Researcher: The target is a DinB superfamily protein from the Terrabacteria group, possibly a single domain of it: MKATQLSIDTLDRARERFLETLEEMTLDEANTMPQPLIKSVTWLIWHTSRTIDYQISNLAGLSPVWFDGHKEAFRLDLPDDTEDWKHTPQEAAKVIAPSKEVLINYLNAAITRTHNYLENLPEESLSDIIDTSWTPAVTRQVRIVSTIDDAVMHSGQAVYSKRLVLGH

The starting binder is a nanobody, numbered sequentially like the target: QVKLQQSGGGLVQPGGSLRLSCAASESISGNVSLGWYRQAPGNQRELVATINSLGSTYYADSVKGRFTISRDNAKNTVYLQMNNLEPGDTAVYYCNLLKWSSPFKVDFYWGQGTQVTVSS

Predicted structure:
Amino acid sequence: MKATQLSIDTLDRARERFLETLEEMTLDEANTMPQPLIKSVTWLIWHTSRTIDYQISNLAGLSPVWFDGHKEAFRLDLPDDTEDWKHTPQEAAKVIAPSKEVLINYLNAAITRTHNYLENLPEESLSDIIDTSWTPAVTRQVRIVSTIDDAVMHSGQAVYSKRLVLGH
Amino acid sequence: QVKLQQSGGGLVQPGGSLRLSCAASESISGNVSLGWYRQAPGNQRELVATINSLGSTYYADSVKGRFTISRDNAKNTVYLQMNNLEPGDTAVYYCNLLKWSSPFKVDFYWGQGTQVTVSS
Repeated sequence: MKATQLSIDTLDRARERFLETLEEMTLDEANTMPQPLIKSVTWLIWHTSRTIDYQISNLAGLSPVWFDGHKEAFRLDLPDDTEDWKHTPQEAAKVIAPSKEVLINYLNAAITRTHNYLENLPEESLSDIIDTSWTPAVTRQVRIVSTIDDAVMHSGQAVYSKRLVLGH
Repeated sequence: QVKLQQSGGGLVQPGGSLRLSCAASESISGNVSLGWYRQAPGNQRELVATINSLGSTYYADSVKGRFTISRDNAKNTVYLQMNNLEPGDTAVYYCNLLKWSSPFKVDFYWGQGTQVTVSS
């Protein structure tokens, strides 16, 4: 079994968790922050999709899929360079999807980009150093793992956010 | 928040040259990846060139040999030197910065856009 297949399988589990979580909610519930410090399911899916999209597209030498219709579909009242990790409650509350399909479409597009990248990636390139600004230096595999880890983490957070919003 | 301030651009004849600049409000000497993208009317935004923290560059096939991305870390500025411009290079050009605050956390920043028009 290839290391890249383990990454694909792990990412696909995170996607399944997001989609199951979202399926159990109305759009308004998904758009709801349960508390000022707790992101909505919409925010979690959007943020995760952006992280996958930008990190994997950068590794692949491609433009983010965000600009392939998804920006227009979301129509967010936030700049493209909003700092997800540093959102105030007010900024996070502005992450509103107009439909569940808009969320699903962007998540799937980002993950499809990732499947294509990983399926065509030579396994020997996983050890390539891509960033020397850190100690230890960041390899391609470390950046890939960080992308997958972010998705898994936020998919778990989405289950908790759903439970807070739904009360069960 | 990193701010990216673009300058340069304008109207130029085919065969001409322009240099685009993008000044960052924070140091670019560390954990960043820099790029230039462009979007023509009715088209999707496309990657033009990137330069990573190692200094490795990538260019879209349509601009190879004509465009050069470079960075001046002392001035916190990334450049796109565009030579032998063609009408097909007409677009709004955007600089982009990916900044890692840890090996695992990334933020993305965009410049405001700079119009480049190559009139035939």

How does it sit?

Modeller: The binder's CDR3 lies against the target's helical residues R50, Y54, Q55, N58, R143 and S146 and reaches the loop from D81 to W85. CDR1 and CDR2 meet the target loop from D131 to W134, while the framework covers another stretch, from G61 to D68. Every structure and binding effect here is computed, not measured.

Researcher: I'm thinking about V106Y in the binder's CDR3, where the valine packs against target Q55. Worth it?

Modeller: Probably not; binding is predicted to fall sharply. No reliable pose emerges, which suggests that a spot suited to valine has no room for a phenol ring.

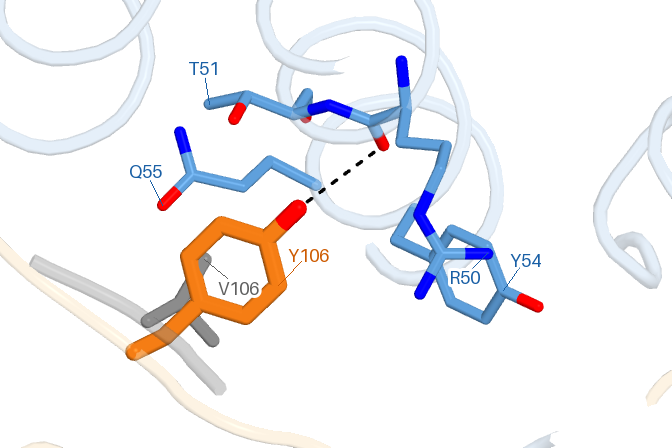
V106Y near target R50, T51, Y54 and Q55, with the old side chain gray, the new one orange and target residues blue. In every panel, a dashed line is a polar contact in that particular model; some don't hold up in repeat predictions, and the text doesn't count them.

Researcher: Binder L98, also in CDR3, rests on target N58. Does L98T reduce affinity?

Modeller: No, predicted affinity stays about level. The binder sits differently, though, and the shorter threonine has no lasting contact, so this is weak evidence that the original pose can spare the leucine.

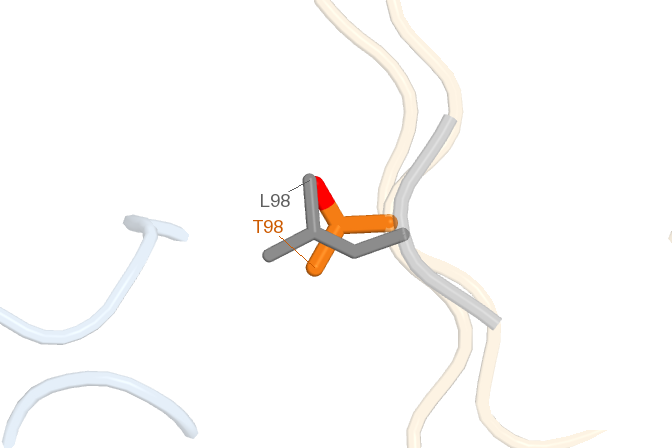
L98T, with the old binder superposed on the new pose and no target residue near enough to draw.

Researcher: W100 in CDR3 hydrogen-bonds to target Q55 and lies against W134 and R143. Would W100I hurt binding?

Modeller: Yes, it's predicted to hurt, and the pose becomes uncertain. Isoleucine is hydrophobic but has neither the indole's broad face nor its hydrogen-bond donor, and probably cannot link those residues.

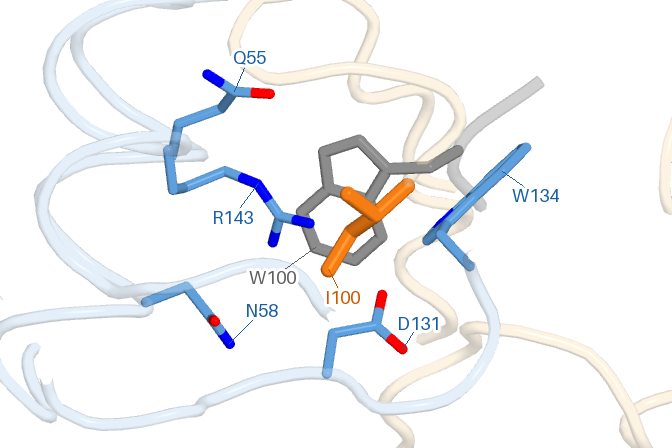
W100I superposed on the earlier pose, among target Q55, N58, D131, W134 and R143.

Researcher: P103 in CDR3 leans on target W134. Estimate whether P103H improves, impairs or maintains binding.

Modeller: Likely maintains. The binder shifts to another pose, where the histidine only grazes target Y54. It seems to offer no useful new contact.

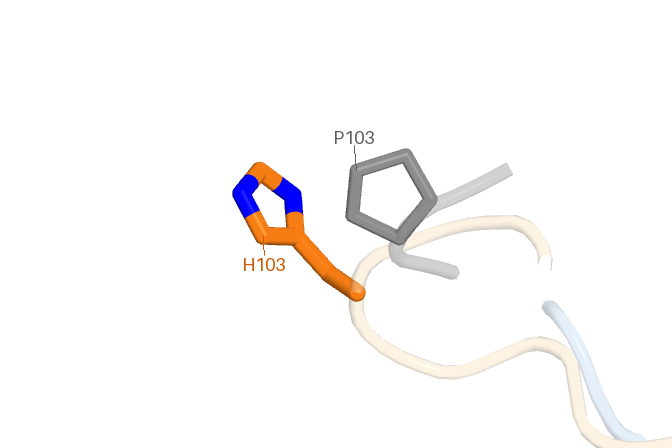
P103H, with the old binder superposed on the new pose and no target residue within drawing range.

Researcher: Binder K105, further along CDR3, lies against target W85. Is K105P worth trying?

Modeller: Probably not; a large loss of binding is predicted, with no dependable pose. Proline removes the long chain that rests on the indole and restricts the loop's backbone. Either could be responsible.

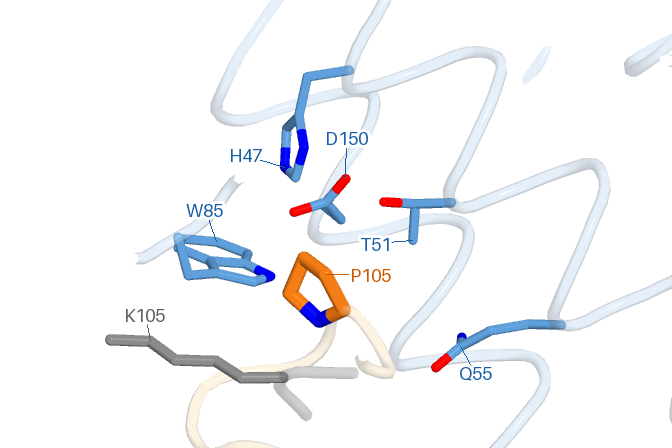
K105P superposed on the earlier pose, near target H47, T51, Q55, W85 and D150.

Researcher: Y109 in CDR3 packs against target D81 and E83 and hydrogen-bonds to E83. Does Y109K lower affinity?

Modeller: No, it is expected to stay much as it is. Lysine might seem a natural partner for those acids, but the pose changes and it holds no steady contact. The contacts don't explain why losing the tyrosine costs so little.

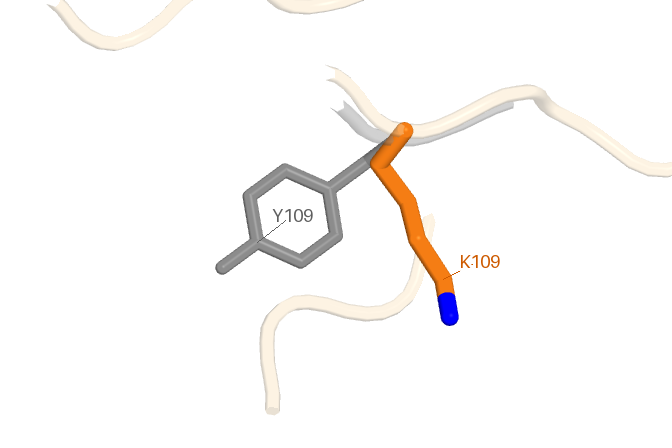
Y109K, with the old binder superposed on the new pose and no target residue close enough to show.

Researcher: Back to binder W100, with its contacts to target Q55, W134 and R143. Would W100E hurt?

Modeller: Yes, it's predicted to hurt badly, and no convincing pose forms. Glutamate could in principle pair with R143, but that apparently cannot replace the ring's packing.

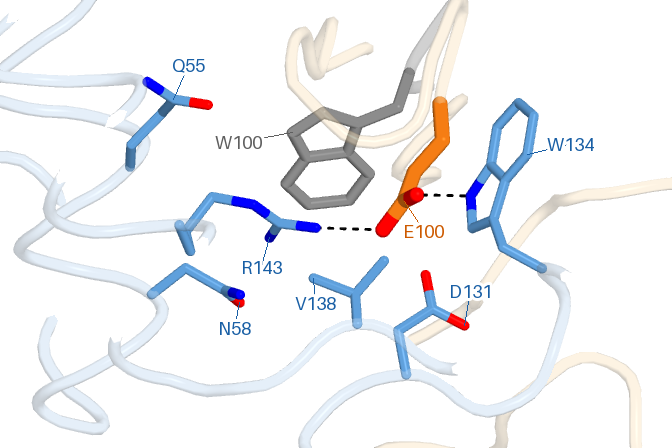
W100E among target Q55, N58, D131, W134, V138 and R143.

Researcher: And W100R, replacing that same tryptophan? Does it improve, impair or maintain binding?

Modeller: Likely impairs, severely, again without a trustworthy pose. Arginine would bring positive charge near target R143. Since both charges fare worse than isoleucine, and all fall short of tryptophan, I infer that the site prefers a large, uncharged ring.

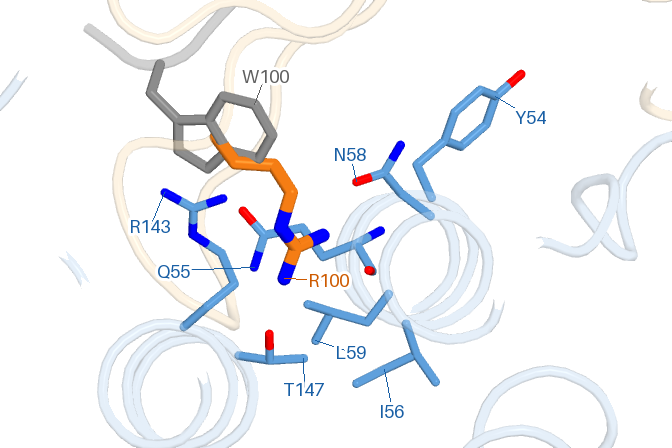
W100R superposed on the earlier pose, near target Y54, Q55, N58 and R143.

Researcher: I'm considering L98Y, at the binder leucine that touches target N58. Worth it?

Modeller: Probably not; binding is predicted to fall, and the placement is uncertain. As the smaller threonine is tolerated, albeit in another pose, tyrosine's bulk may be the trouble.

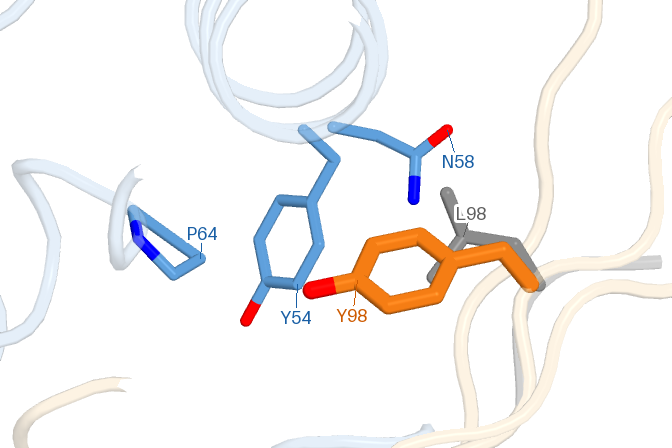
L98Y superposed on the earlier pose, beside target Y54, N58 and P64.

Researcher: Does K105W, at the binder lysine resting on target W85, reduce affinity?

Modeller: Yes, predicted affinity drops steeply. No credible pose appears, so there is no sign of the two indoles stacking. Together with proline, this suggests the position needs lysine's slender flexibility, its charge, or both.

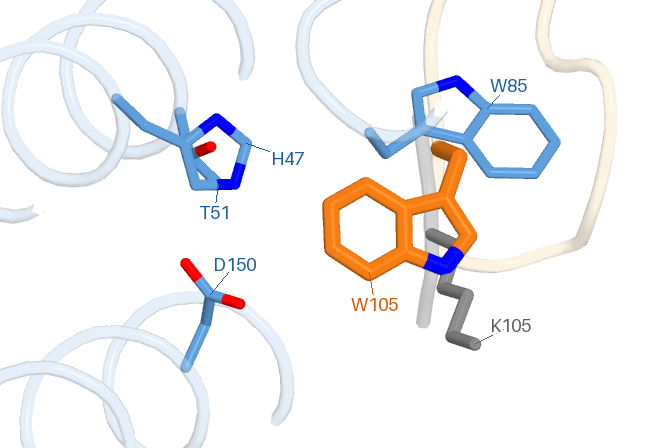
K105W near target H47, T51, W85 and D150.

Researcher: F104 in CDR3 packs against target S146. Would F104V hurt how the binder sticks?

Modeller: No, it should help, according to the prediction. Valine keeps the contact with S146, so the contacts alone don't explain the gain; a compact side chain may simply fit more easily against this helix. The F104V design becomes the current lead.

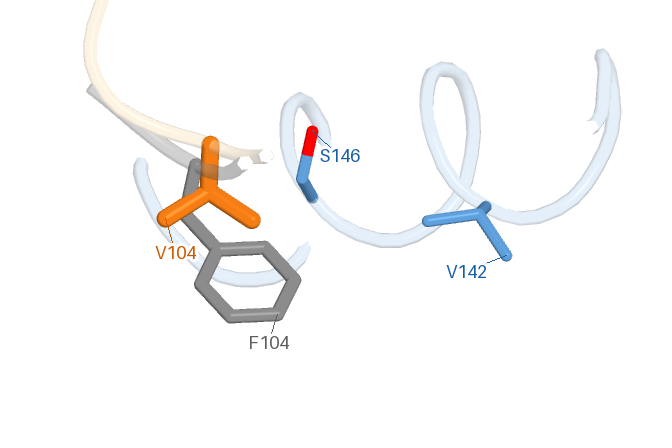
F104V beside target V142 and S146.

Researcher: In the current lead, N31 in CDR1 packs against target W134. What is your estimate for N31G?

Modeller: It likely maintains binding. Glycine gives up that packing but hydrogen-bonds to target S133 through its backbone. The asparagine side chain seems to contribute little that can't be offset, and the lead is unchanged.

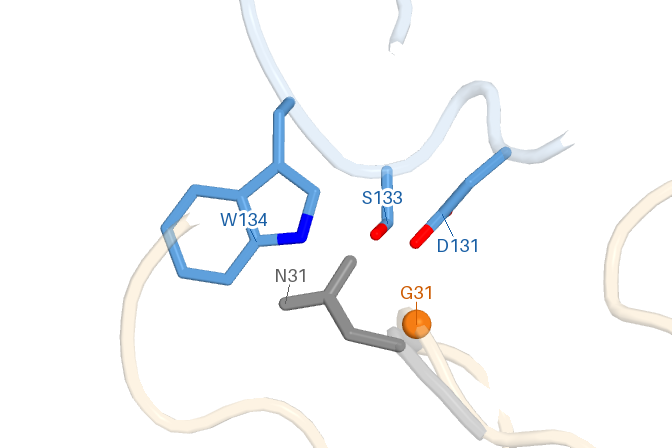
N31G near target D131, S133 and W134.

Researcher: What about N31D, at that same asparagine against target W134? Worth it?

Modeller: Probably, yes. A large gain in binding is predicted. The aspartate forms a salt bridge with target R143, hydrogen-bonds to W134, packs against D131 and W134, and bonds to S133 through its backbone. Glycine makes that backbone bond without a gain, so the carboxylate is the likely cause, apparently outweighing repulsion from D131. N31D joins F104V in the current lead.

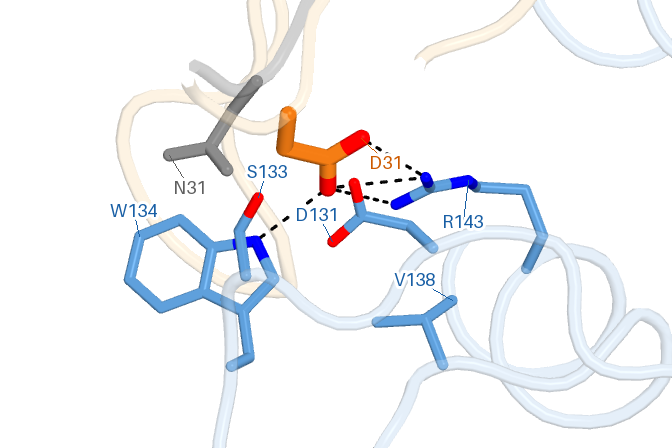
N31D among target D131, S133, W134, V138 and R143.

Researcher: F108 in CDR3 lies against target R50 and Y54. Does F108H reduce affinity?

Modeller: Yes, a big reduction is predicted. The binder moves to a different pose, with the histidine hydrogen-bonding to target S63 and touching F67. A polar ring may be a poor partner for the face of Y54.

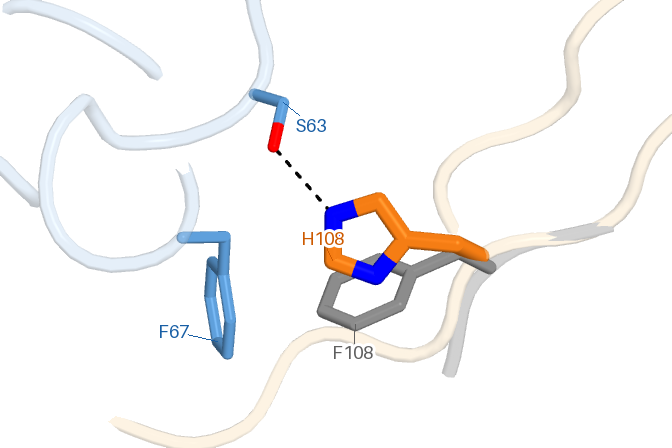
F108H by target S63 and F67, with the old binder superposed on the new pose.

Researcher: Binder Y58 in CDR2 rests on target G61, and F108 still lies against R50 and Y54. Would Y58N/F108V hurt?

Modeller: No, binding is predicted to improve. The binder's new N58 keeps the G61 contact and adds a hydrogen bond to its backbone, while V108 keeps nonpolar packing on Y54 but leaves R50.

The framework adjusts too. Binder Q44 gains target F67, L47 trades G61 for S63, and R45 and W110 lose hydrogen bonds to S63 and Y54 respectively. Binder D107 also comes near the like-charged target D84. Neither mutation is seen alone, so the credit is shared, and both enter the current lead.

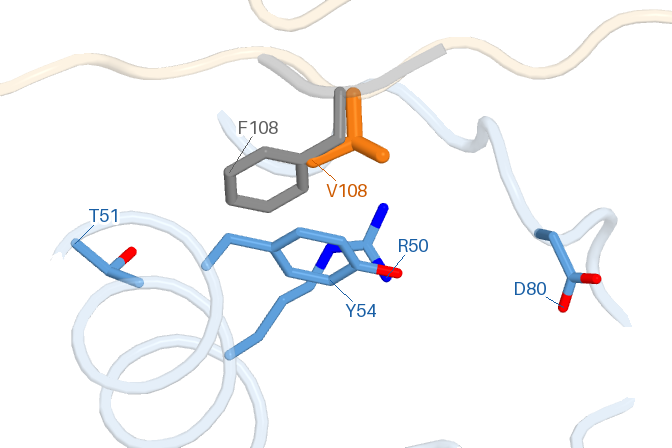
F108V, from the Y58N/F108V design, near target R50, T51, Y54 and D80.

Researcher: G30 in CDR1 just brushes target D131 and S133, and S53 in CDR2 hydrogen-bonds to D131. Estimate the effect of G30Q/S53G.

Modeller: It likely impairs binding, by a lot. Glutamine only grazes S133, and glycine makes no stable contact. Binder D31 loses its R143 salt bridge and W134 hydrogen bond, and binder L54 comes away from D131. The network around this target loop seems to loosen, though either mutation could be to blame.

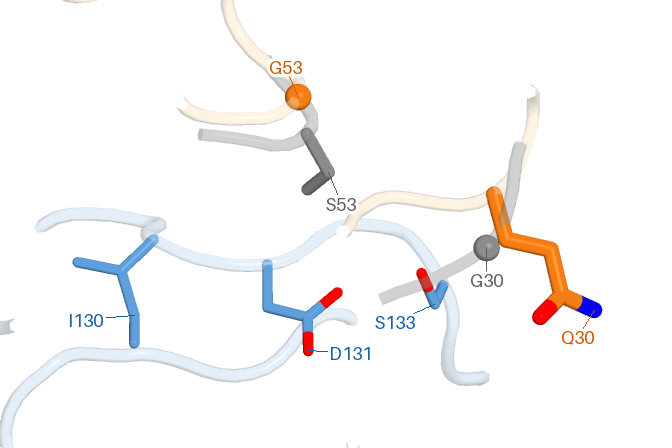
G30Q/S53G near target I130, D131 and S133.

Researcher: I'm thinking about S53I alone, at the binder serine bonded to target D131. Worth it?

Modeller: Probably not; weaker binding is predicted. Isoleucine touches D131 but cannot hydrogen-bond through its side chain. Binder L54 loses its packing on target I129 and D131, and W100 its packing on Q55. Both designs lacking the serine decline, which is consistent with its hydroxyl helping to hold this loop.

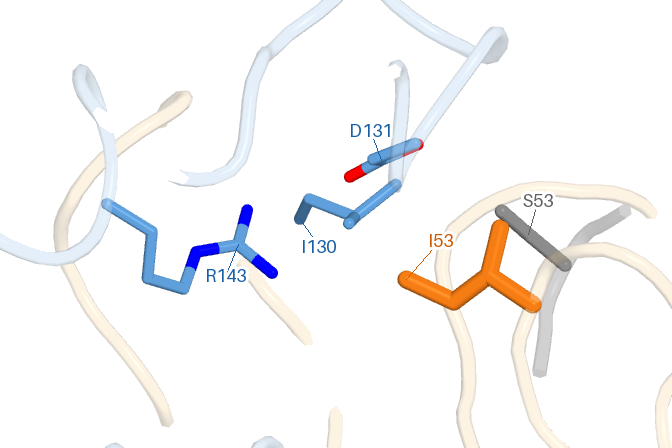
S53I beside target I130, D131 and R143.

Researcher: Which design comes out best overall?

Modeller: N31D/Y58N/F104V/F108V, which has a confidently modelled interface and is predicted to bind far better than the start: QVKLQQSGGGLVQPGGSLRLSCAASESISGDVSLGWYRQAPGNQRELVATINSLGSTNYADSVKGRFTISRDNAKNTVYLQMNNLEPGDTAVYYCNLLKWSSPVKVDVYWGQGTQVTVSS

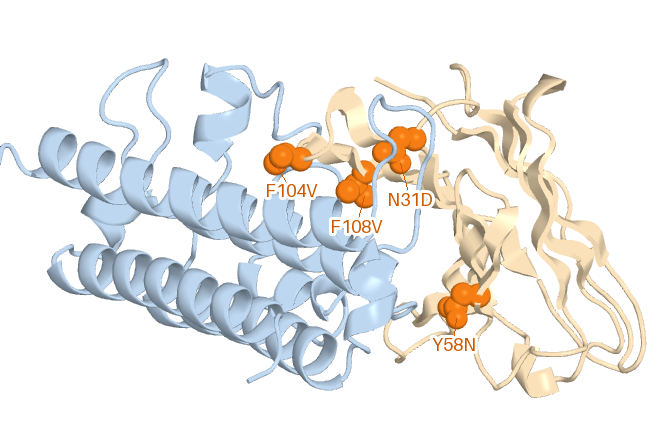
The whole final complex, with the target pale blue, the binder pale orange and the side chains that differ from the start as orange spheres.

Researcher: So what does this target want from a binder?

Modeller: Around the target's D131 loop and R143, the predictions favor aspartate at binder position 31 for the salt bridge, serine at 53 to bond with D131, and tryptophan at 100 against Q55 and R143. Elsewhere in CDR3 they favor lysine at 105 against target W85 and compact valines at 104 and 106, against S146 and Q55. Valine at 108 on target Y54 and asparagine at 58 on G61 are supported only as a pair. The framework also contributes contacts, including binder Y37, R45, L47 and W110, but their preferences are untested.

The predictions argue against charged or aliphatic replacements for W100, tyrosine at 98 or 106, proline or tryptophan at 105, histidine at 108, isoleucine at 53, and G30Q/S53G. L98T, P103H and Y109K look neutral only with an altered pose, so those positions should not be assumed free to vary.